Q: The surface in question lies on a bacterial Stress-response A/B barrel domain-containing protein: a patch built from helical stretches, an adjoining strand and the loops between them. The binder covering it is an antibody Fv, one heavy-chain variable domain paired with one light-chain variable domain. Numbering below runs sequentially along each chain as shown.
Target sequence: MITHVVMMKFKPEVCDNDIDELEALLDGLPDKIDEIQSYDFGRDLVGSDRSYNFALVSVFANRDTLKHYQEHPAHQVVVKKLGGMCEHIAVVDYRNAPYRQQDENEPDPLKRNDLFRRP
Starting design, heavy chain and light chain: VH: QVQLQQPGTELVNPGASLKMSCKTSGYTLTDRFMHWVKQTPGQGLEWIGAIRQLLGRISYSQKFKGKATLTTDTSSSTAYMQLSSLTSEDSAVYYCARNYSGAMDYWGQGTSVTVSS VL: QIVLTQSPSSLAVSVGEKVTLSCKSSQSLNLWSSELSMLAWYQQKSGRSPKLLLHWATNRYSGVPDRFTGSGSGTDFTLTISSVKAEDLAVYYCQQNLKRPYTFGGGTKLEIK

A model of the two together, with the target as the first chain:
């Protein structure tokens, strides 16, 4: 599973109506791009000096489905819109590690395999 | 091979509710929206709504809000539509159909619903 | 909601003839003023479920014969069958998927003489 995180810093002239239109476009993408497994977005609530204005968090099965999403014609419409709206865009793509997700609910198992883990 | 299996016919009494199934195979039910479509001779094809449980997204055409309820059961790979307070206006063929880029690539055979007068 | 109007309502043609079916939308189907038009075409034979022919106005679905072509953008769309076969006897529907609720045209019935 790959998590695709996009943070957007809008140009000063971007107004609430522009953001409403972006939200409507993004809300429709899961219908148009089947590879999307999760698609969550929203406006920044805090507005600190370090804050960006808007974020998208999405999930894809693997690198091939992420690539298909990025090349998809409907996504290219979004890319073009964001190019006109944003002064900065930051992106992180990371793989969900099973250990990071599984250990939140599981106590550290005492494994007698410490003897088998020697280098 | 993708398949959507629906019961062929349902005979129901006015005022009753009906829950019809759409059993999927050949793909993972939660990976795509499932659409539901009504077909009548007088009104043609009407989109009822769509559901994708993985995204937490369910939507209905305004005409069918309060009439139709869409659910899924991932353990049985089955989508369901429940129709409430049935009348003769609900007599139709009902399809489930898998989302394909906003179109619908695989369709069930359809469930022919007859509400006895 | 977006209304789709198909014409003609029916027609009859001979095998081998070229057929052109129209679908007109009450609103532009272009995604955010792009050239990507959110329109699909379906074939439905009597007693059967619809079958996807085309999506995004012009893109053939896998396995659809190349005699089926789509054209148009914005509000005016055309399905063309370049050389009709007997097996093409069906009702043809257009469908928009620009925005919910998704809507269908009233259909065009194609008969073979």
How does the starting design sit on that patch?

A: All the structures and outcomes discussed here come from computation, not from measurement, so whether any design really binds is unknown. In the model, the heavy chain covers the target's Asp27, Pro30, Asp31 and Asp34 and the strand from Gln37 to Tyr39. The light chain covers Leu25, Lys32, His72, Pro73, Ala74 and Val77. The patch is therefore mixed: acidic toward the heavy chain, largely greasy under the light chain, with Lys32 adding a positive charge.

Q: Take light-chain L31E, in the first binding loop (CDR-L1). What does it do?

A: It is less likely to bind, by the model, so the starting design remains the best design so far. Leu31 rests against the target's Leu25, Lys32, Ala74 and Val77. Glu31 gains a salt bridge with Lys32 and still touches Leu25 and Val77, but loses Ala74. A likely reason is that a charged side chain suits this mostly nonpolar pocket poorly, even with a lysine at its edge.

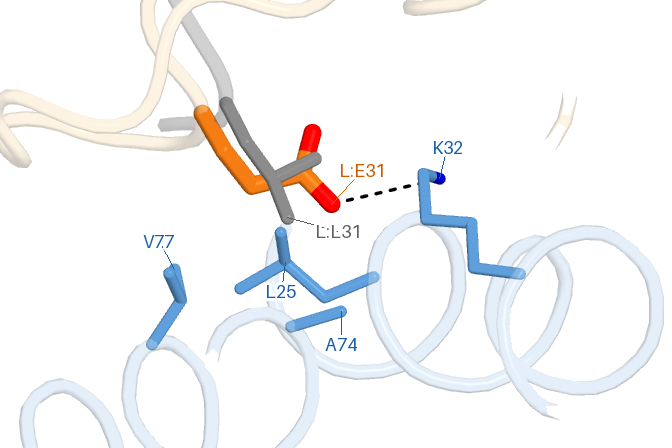
Light-chain L31E beside the target's Leu25, Lys32, Ala74 and Val77, with the old side chain in gray, the new one in orange and the target's residues in blue. These views use one predicted model apiece and draw its polar contacts as dashes; some don't hold up in repeat predictions, and the text doesn't count them.

Q: Next, heavy-chain R32H/N99Y, one change in CDR-H1 and one in CDR-H3?

A: The pair scores far below the best design so far and is not kept. Arg32 forms a salt bridge with the target's Asp34, while the side chain of Asn99 hydrogen-bonds to Asp34 and to the backbone of Asp31. With His32 and Tyr99 the model no longer settles on a trustworthy placement, so new contacts cannot be read. Perhaps the larger Tyr cannot fit where Asn did, but the two changes are not separated.

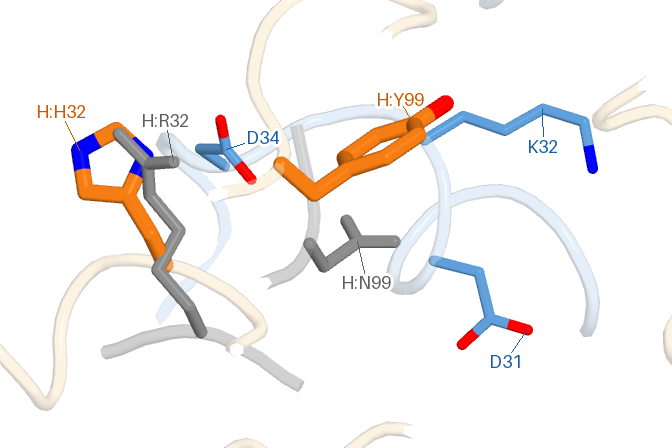
Heavy-chain R32H and N99Y near the target's Asp31, Lys32 and Asp34.

Q: And heavy-chain R52Y/Y100K, in CDR-H2 and CDR-H3?

A: Predicted affinity is much lower, and the starting design still leads. Arg52 uses its side chain to hydrogen-bond to the backbone of the target's Ile36; Tyr100 only grazes Asp34. Again the variant has no dependable modelled placement. Tyr52 is less flexible than Arg and may not reach the same backbone, though Y100K could share the blame.

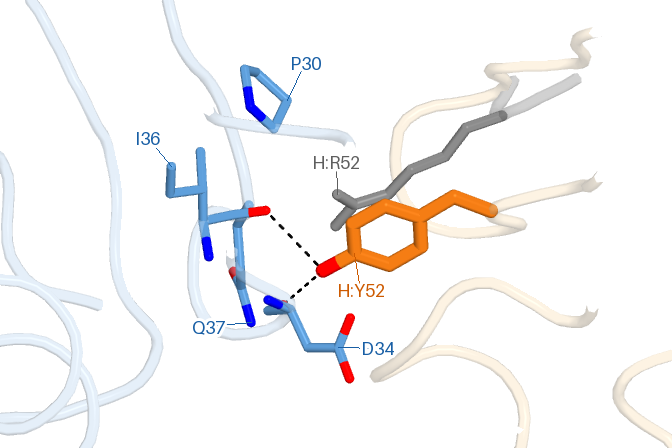
Heavy-chain R52Y near the target's Pro30, Asp34, Ile36 and Gln37.

Q: What about heavy-chain G56R/light-chain W32G, in CDR-H2 and CDR-L1?

A: This design is superior by the score, and both changes are carried forward. The contacts do not explain why. Trp32 lies across the target's Glu21, Leu22, Leu25, Val77 and Lys81, whereas Gly32 has only marginal contact with Leu25 and Val77. Arg56, like Gly56 before it, has no steady contact with the target, and the light chain's Leu36 loses Ala74. The modelled interface shrinks while the score rises, and neither change can be credited alone.

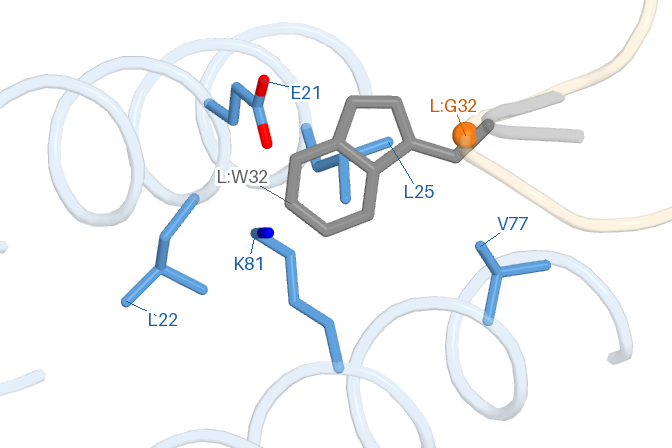
Light-chain W32G near the target's Glu21, Leu22, Leu25, Val77 and Lys81.

Q: Now heavy-chain L55A/light-chain L31E/N97G, in CDR-H2, CDR-L1 and CDR-L3?

A: The triple change scores below the best design so far and is dropped. In that design, the heavy chain's Leu55 covers the target's Pro30, Ile36, Gln37 and Ser38; Ala55 holds none of them steadily. Glu31 again pairs with Lys32 but gives up Leu25, Ala74 and Val77. Position 97 has only a slight touch on Lys32 with either residue. Lost nonpolar contact is a plausible cause, without saying which change matters most.

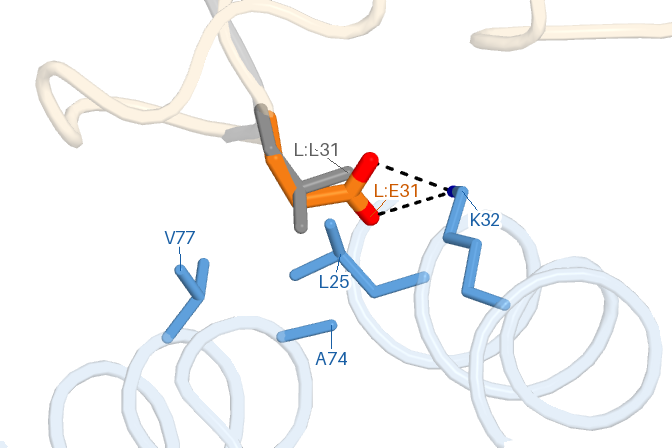
Light-chain L31E near the target's Leu25, Lys32, Ala74 and Val77.

Q: Heavy-chain G102R/light-chain Y102Q, in the third loop of each chain?

A: By the model it is far less likely to bind, so neither change is retained. Gly102 of the heavy chain shares a backbone-to-backbone hydrogen bond with the target's Asp31, and Tyr102 of the light chain hydrogen-bonds to the same aspartate. The model finds no reliable arrangement for the altered pair. A long Arg in place of Gly probably crowds a close backbone approach, but the light-chain change may contribute.

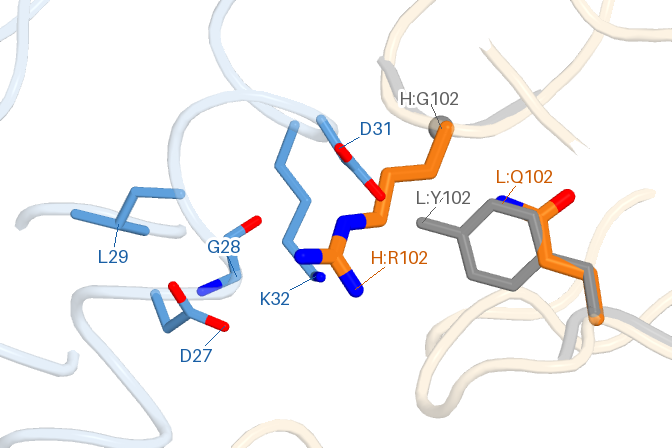
Heavy-chain G102R and light-chain Y102Q laid onto the earlier design's pose, near the target's Asp27, Gly28, Leu29, Asp31 and Lys32.

Q: Heavy-chain F33P/light-chain G32Y, both in first loops?

A: Predicted affinity is lower, and the best design so far stands. Phe33 presses on the target's Pro30 and Asp31, while Pro33 scarcely reaches them. Tyr32 adds contact with Val77 and Lys81, including a hydrogen bond to Lys81. Elsewhere, Ser101 gains a backbone hydrogen bond to Asp34 and the light chain's Leu36 regains Ala74, while Leu55 loses Gln37. The smaller, nonaromatic Pro may cost something that these gains do not repay, but the pair leaves that unproven.

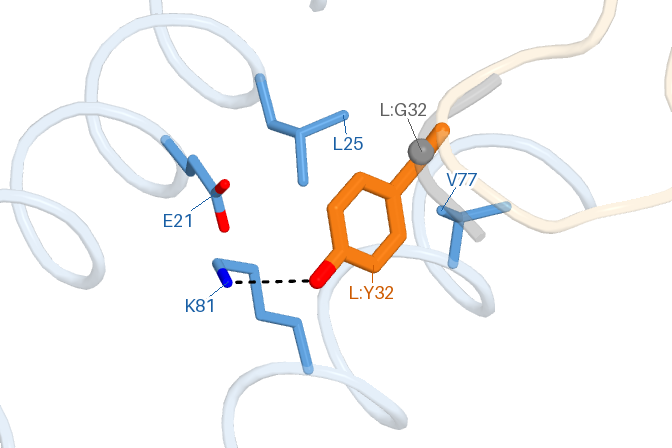
Light-chain G32Y near the target's Glu21, Leu25, Val77 and Lys81.

Q: Heavy-chain L54F/light-chain L31R, in CDR-H2 and CDR-L1?

A: It is far inferior by the score and is set aside. On paper the contacts grow. Phe54 keeps the target's Gln37 and adds Met1; Arg31 keeps all of Leu31's neighbours and hydrogen-bonds to the backbone of Leu25 and Ala74. Two hydrogen bonds also appear elsewhere, from Arg57 and Asn97. Yet Arg31 places a positive charge close to Lys32, and that repulsion is a reasonable suspect, with L54F not ruled out.

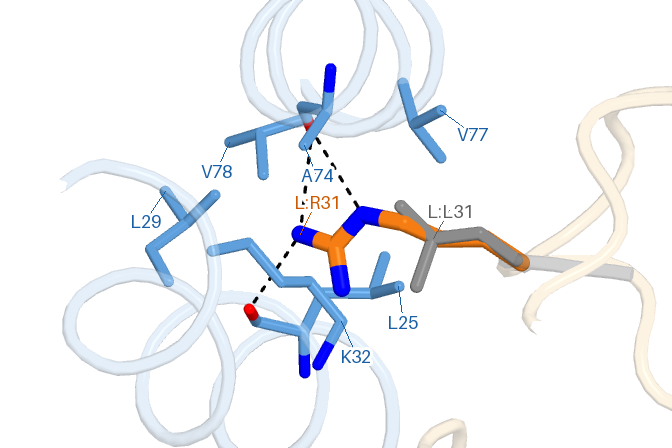
Light-chain L31R near the target's Leu25, Leu29, Lys32, Ala74, Val77 and Val78.

Q: Heavy-chain S101N, a single change in CDR-H3?

A: The model makes this design more likely to bind, and Asn101 is carried forward. Ser101 has only faint contact with the target's Asp31, Lys32 and Asp34. Asn101 instead makes a hydrogen bond to His72. Because nothing else changes, the gain belongs to this substitution, and the longer, polar side chain finding a partner is the likely reason.

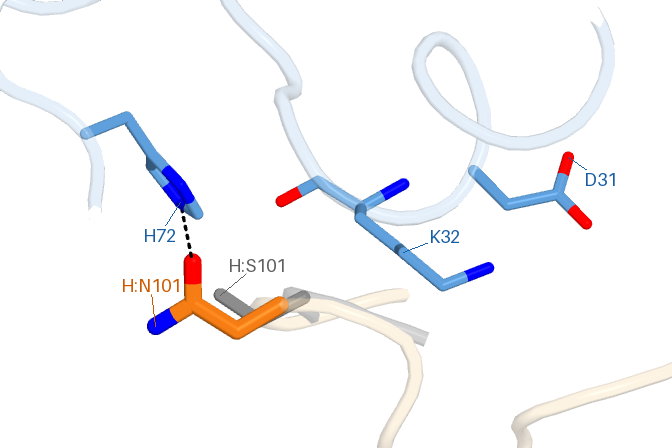
Heavy-chain S101N near the target's Asp31, Lys32 and His72.

Q: Heavy-chain R52K/L54I, both in CDR-H2?

A: It scores above the best design so far and takes its place, with both changes kept. The direct contacts are nearly unchanged: Lys52 still hydrogen-bonds through its side chain to the backbone of the target's Asp34 and Ile36, and Ile54 still rests on Gln37. Nearby, Leu55 trades Gln37 for Pro30, and the light chain's Tyr102 now also packs against Asp31. These small shifts do not clearly account for the improvement, nor do they show which change produced it.

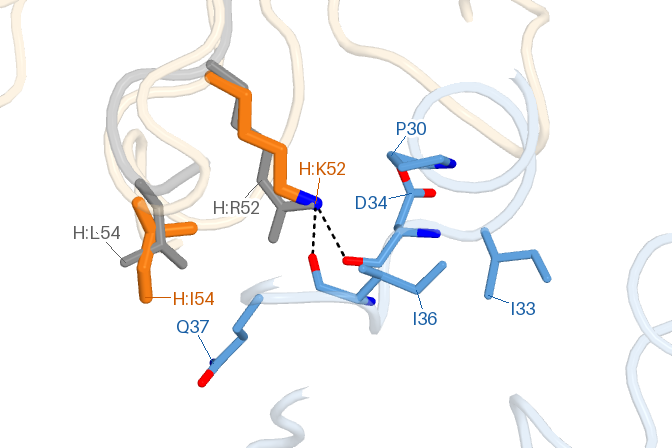
Heavy-chain R52K and L54I near the target's Pro30, Ile33, Asp34, Ile36 and Gln37.

Q: Heavy-chain R57Y/G102F, in CDR-H2 and CDR-H3?

A: Predicted affinity falls a long way, so the best design so far is unchanged. Arg57 lies against the target's Pro30 and uses its side chain to hydrogen-bond to the backbone of Asp27; Gly102 holds its backbone pairing with Asp31. The variant yields no placement worth interpreting. Bulk at position 102 is again a likely problem, though losing Arg57 could also matter.

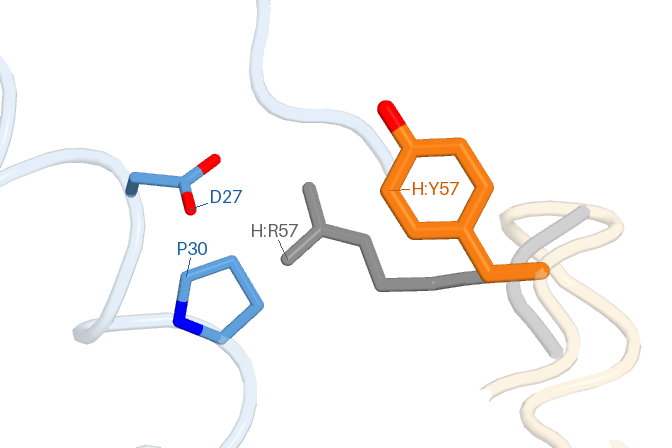
Heavy-chain R57Y laid onto the earlier design's pose, near the target's Asp27 and Pro30.

Q: Heavy-chain L55H/light-chain R100N, in CDR-H2 and CDR-L3?

A: The design is inferior by the score and goes no further. Leu55 touches the target's Pro30 and Ser38; His55 keeps only Ser38. Arg100 has a salt bridge with Asp31, whereas Asn100 has no steady contact. Asn99 gains packing on Asp31, but Lys52, Ile54 and the light chain's Leu98 each lose a contact. Losing a positive charge opposite an aspartate plausibly hurts, but L55H is not excluded as a cause.

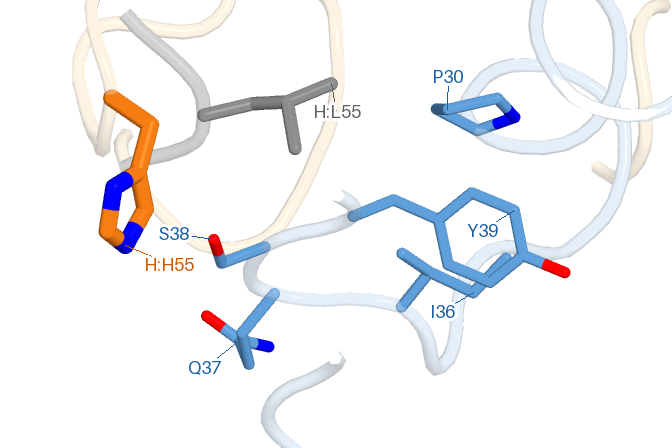
Heavy-chain L55H near the target's Pro30, Ile36, Gln37, Ser38 and Tyr39.

Q: Heavy-chain L55M/light-chain N59T/Y102F, in CDR-H2, CDR-L2 and CDR-L3?

A: By the model, this design is more likely to bind, and all three changes are carried forward. Met55 spans the target's Pro30, Ile36, Gln37 and Ser38, where Leu55 held only Pro30 and Ser38. Position 59 has no steady contact before or after. Phe102 keeps its packing on Asp31 but loses Tyr's hydrogen bond. Met's longer nonpolar side chain may explain the gain, though the three changes are not tested apart.

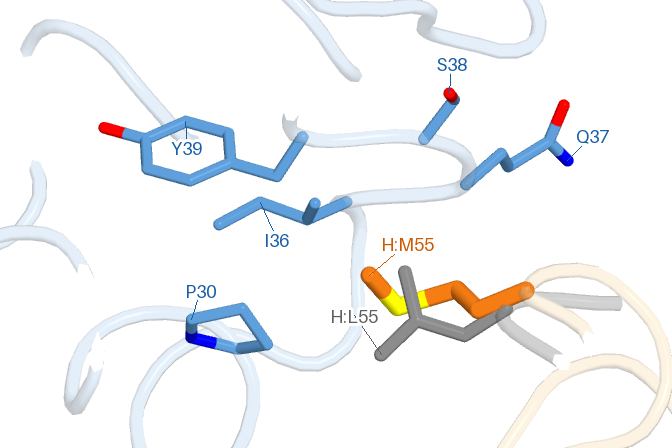
Heavy-chain L55M near the target's Pro30, Ile36, Gln37, Ser38 and Tyr39.

Q: Heavy-chain F33S/I54V, in CDR-H1 and CDR-H2?

A: It scores about level with the best design so far, which is kept. Ser33 loses Phe33's contact with the target's Pro30 and Asp31, while Val54 still rests on Gln37. Elsewhere, Arg57 gains a salt bridge with Asp31 and Leu36 gains Ala74, but Asn97 loses its backbone hydrogen bond to Lys32. Those gains may offset the lost aromatic contact.

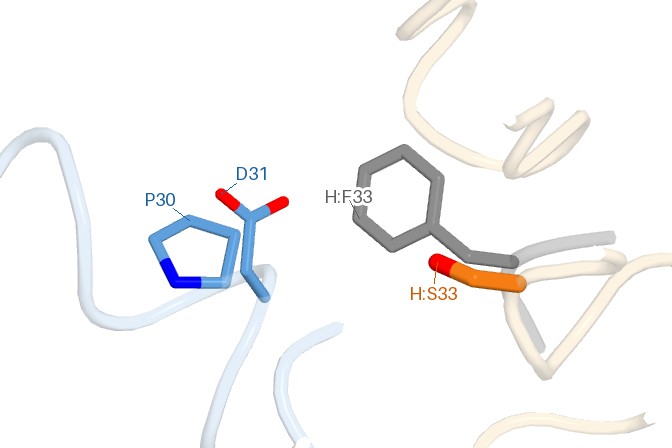
Heavy-chain F33S near the target's Pro30 and Asp31.

Q: Which design is best overall, and what does this target want from a binder?

A: The best is the one carrying heavy-chain R52K/L54I/L55M/G56R/S101N and light-chain W32G/N59T/Y102F. It scores far above the starting design, with a confidently modelled interface.
Best design, heavy chain and light chain: VH: QVQLQQPGTELVNPGASLKMSCKTSGYTLTDRFMHWVKQTPGQGLEWIGAIKQIMRRISYSQKFKGKATLTTDTSSSTAYMQLSSLTSEDSAVYYCARNYNGAMDYWGQGTSVTVSS VL: QIVLTQSPSSLAVSVGEKVTLSCKSSQSLNLGSSELSMLAWYQQKSGRSPKLLLHWATTRYSGVPDRFTGSGSGTDFTLTISSVKAEDLAVYYCQQNLKRPFTFGGGTKLEIK

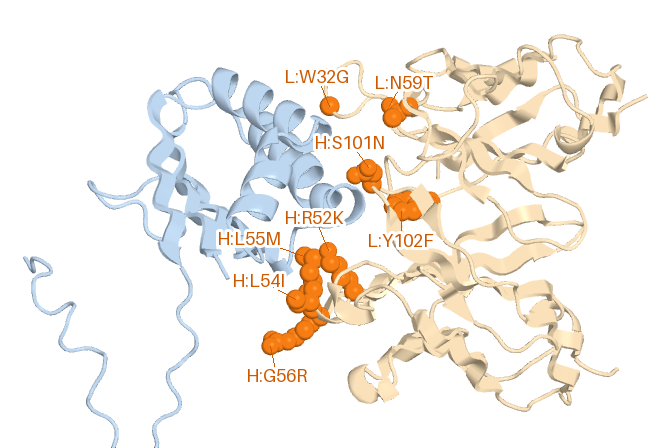
The whole complex, with the target in pale blue, the binder in pale orange and the side chains that differ from the starting design as orange spheres.

For the heavy chain, the predictions favor a positive side chain at 52 that can reach the target's backbone near Asp34 and Ile36. They favor a compact nonpolar residue at 54, where Ile does well and Val may serve, and a long, flexible nonpolar one at 55, where Met spans the strand better than Ala or His. Asn at 101, tested alone, earns its place beside His72. Gly at 102 looks best left alone, since both bulky replacements come with steep predicted losses, each alongside another change. Arg32, Arg57 and Asn99 are also worth keeping, on less certain evidence. Phe33 seems more negotiable: Ser is tolerated in one pairing, while Pro appears in a weaker one.

For the light chain, position 31 wants a nonpolar residue such as Leu: Glu loses ground even alone, and Arg does so in a pair. Arg100 suits Asp31, and Phe at 102 appears to serve without Tyr's hydroxyl. Gly is acceptable at 32, where a large side chain adds contact without a clear predicted benefit.

The main things to avoid are charge in the greasy pocket around Leu25, Ala74 and Val77, bulk where backbones meet at Asp31, and the assumption that more contacts mean a better score. Most of these changes were made in combination, so only L31E and S101N give single-change evidence.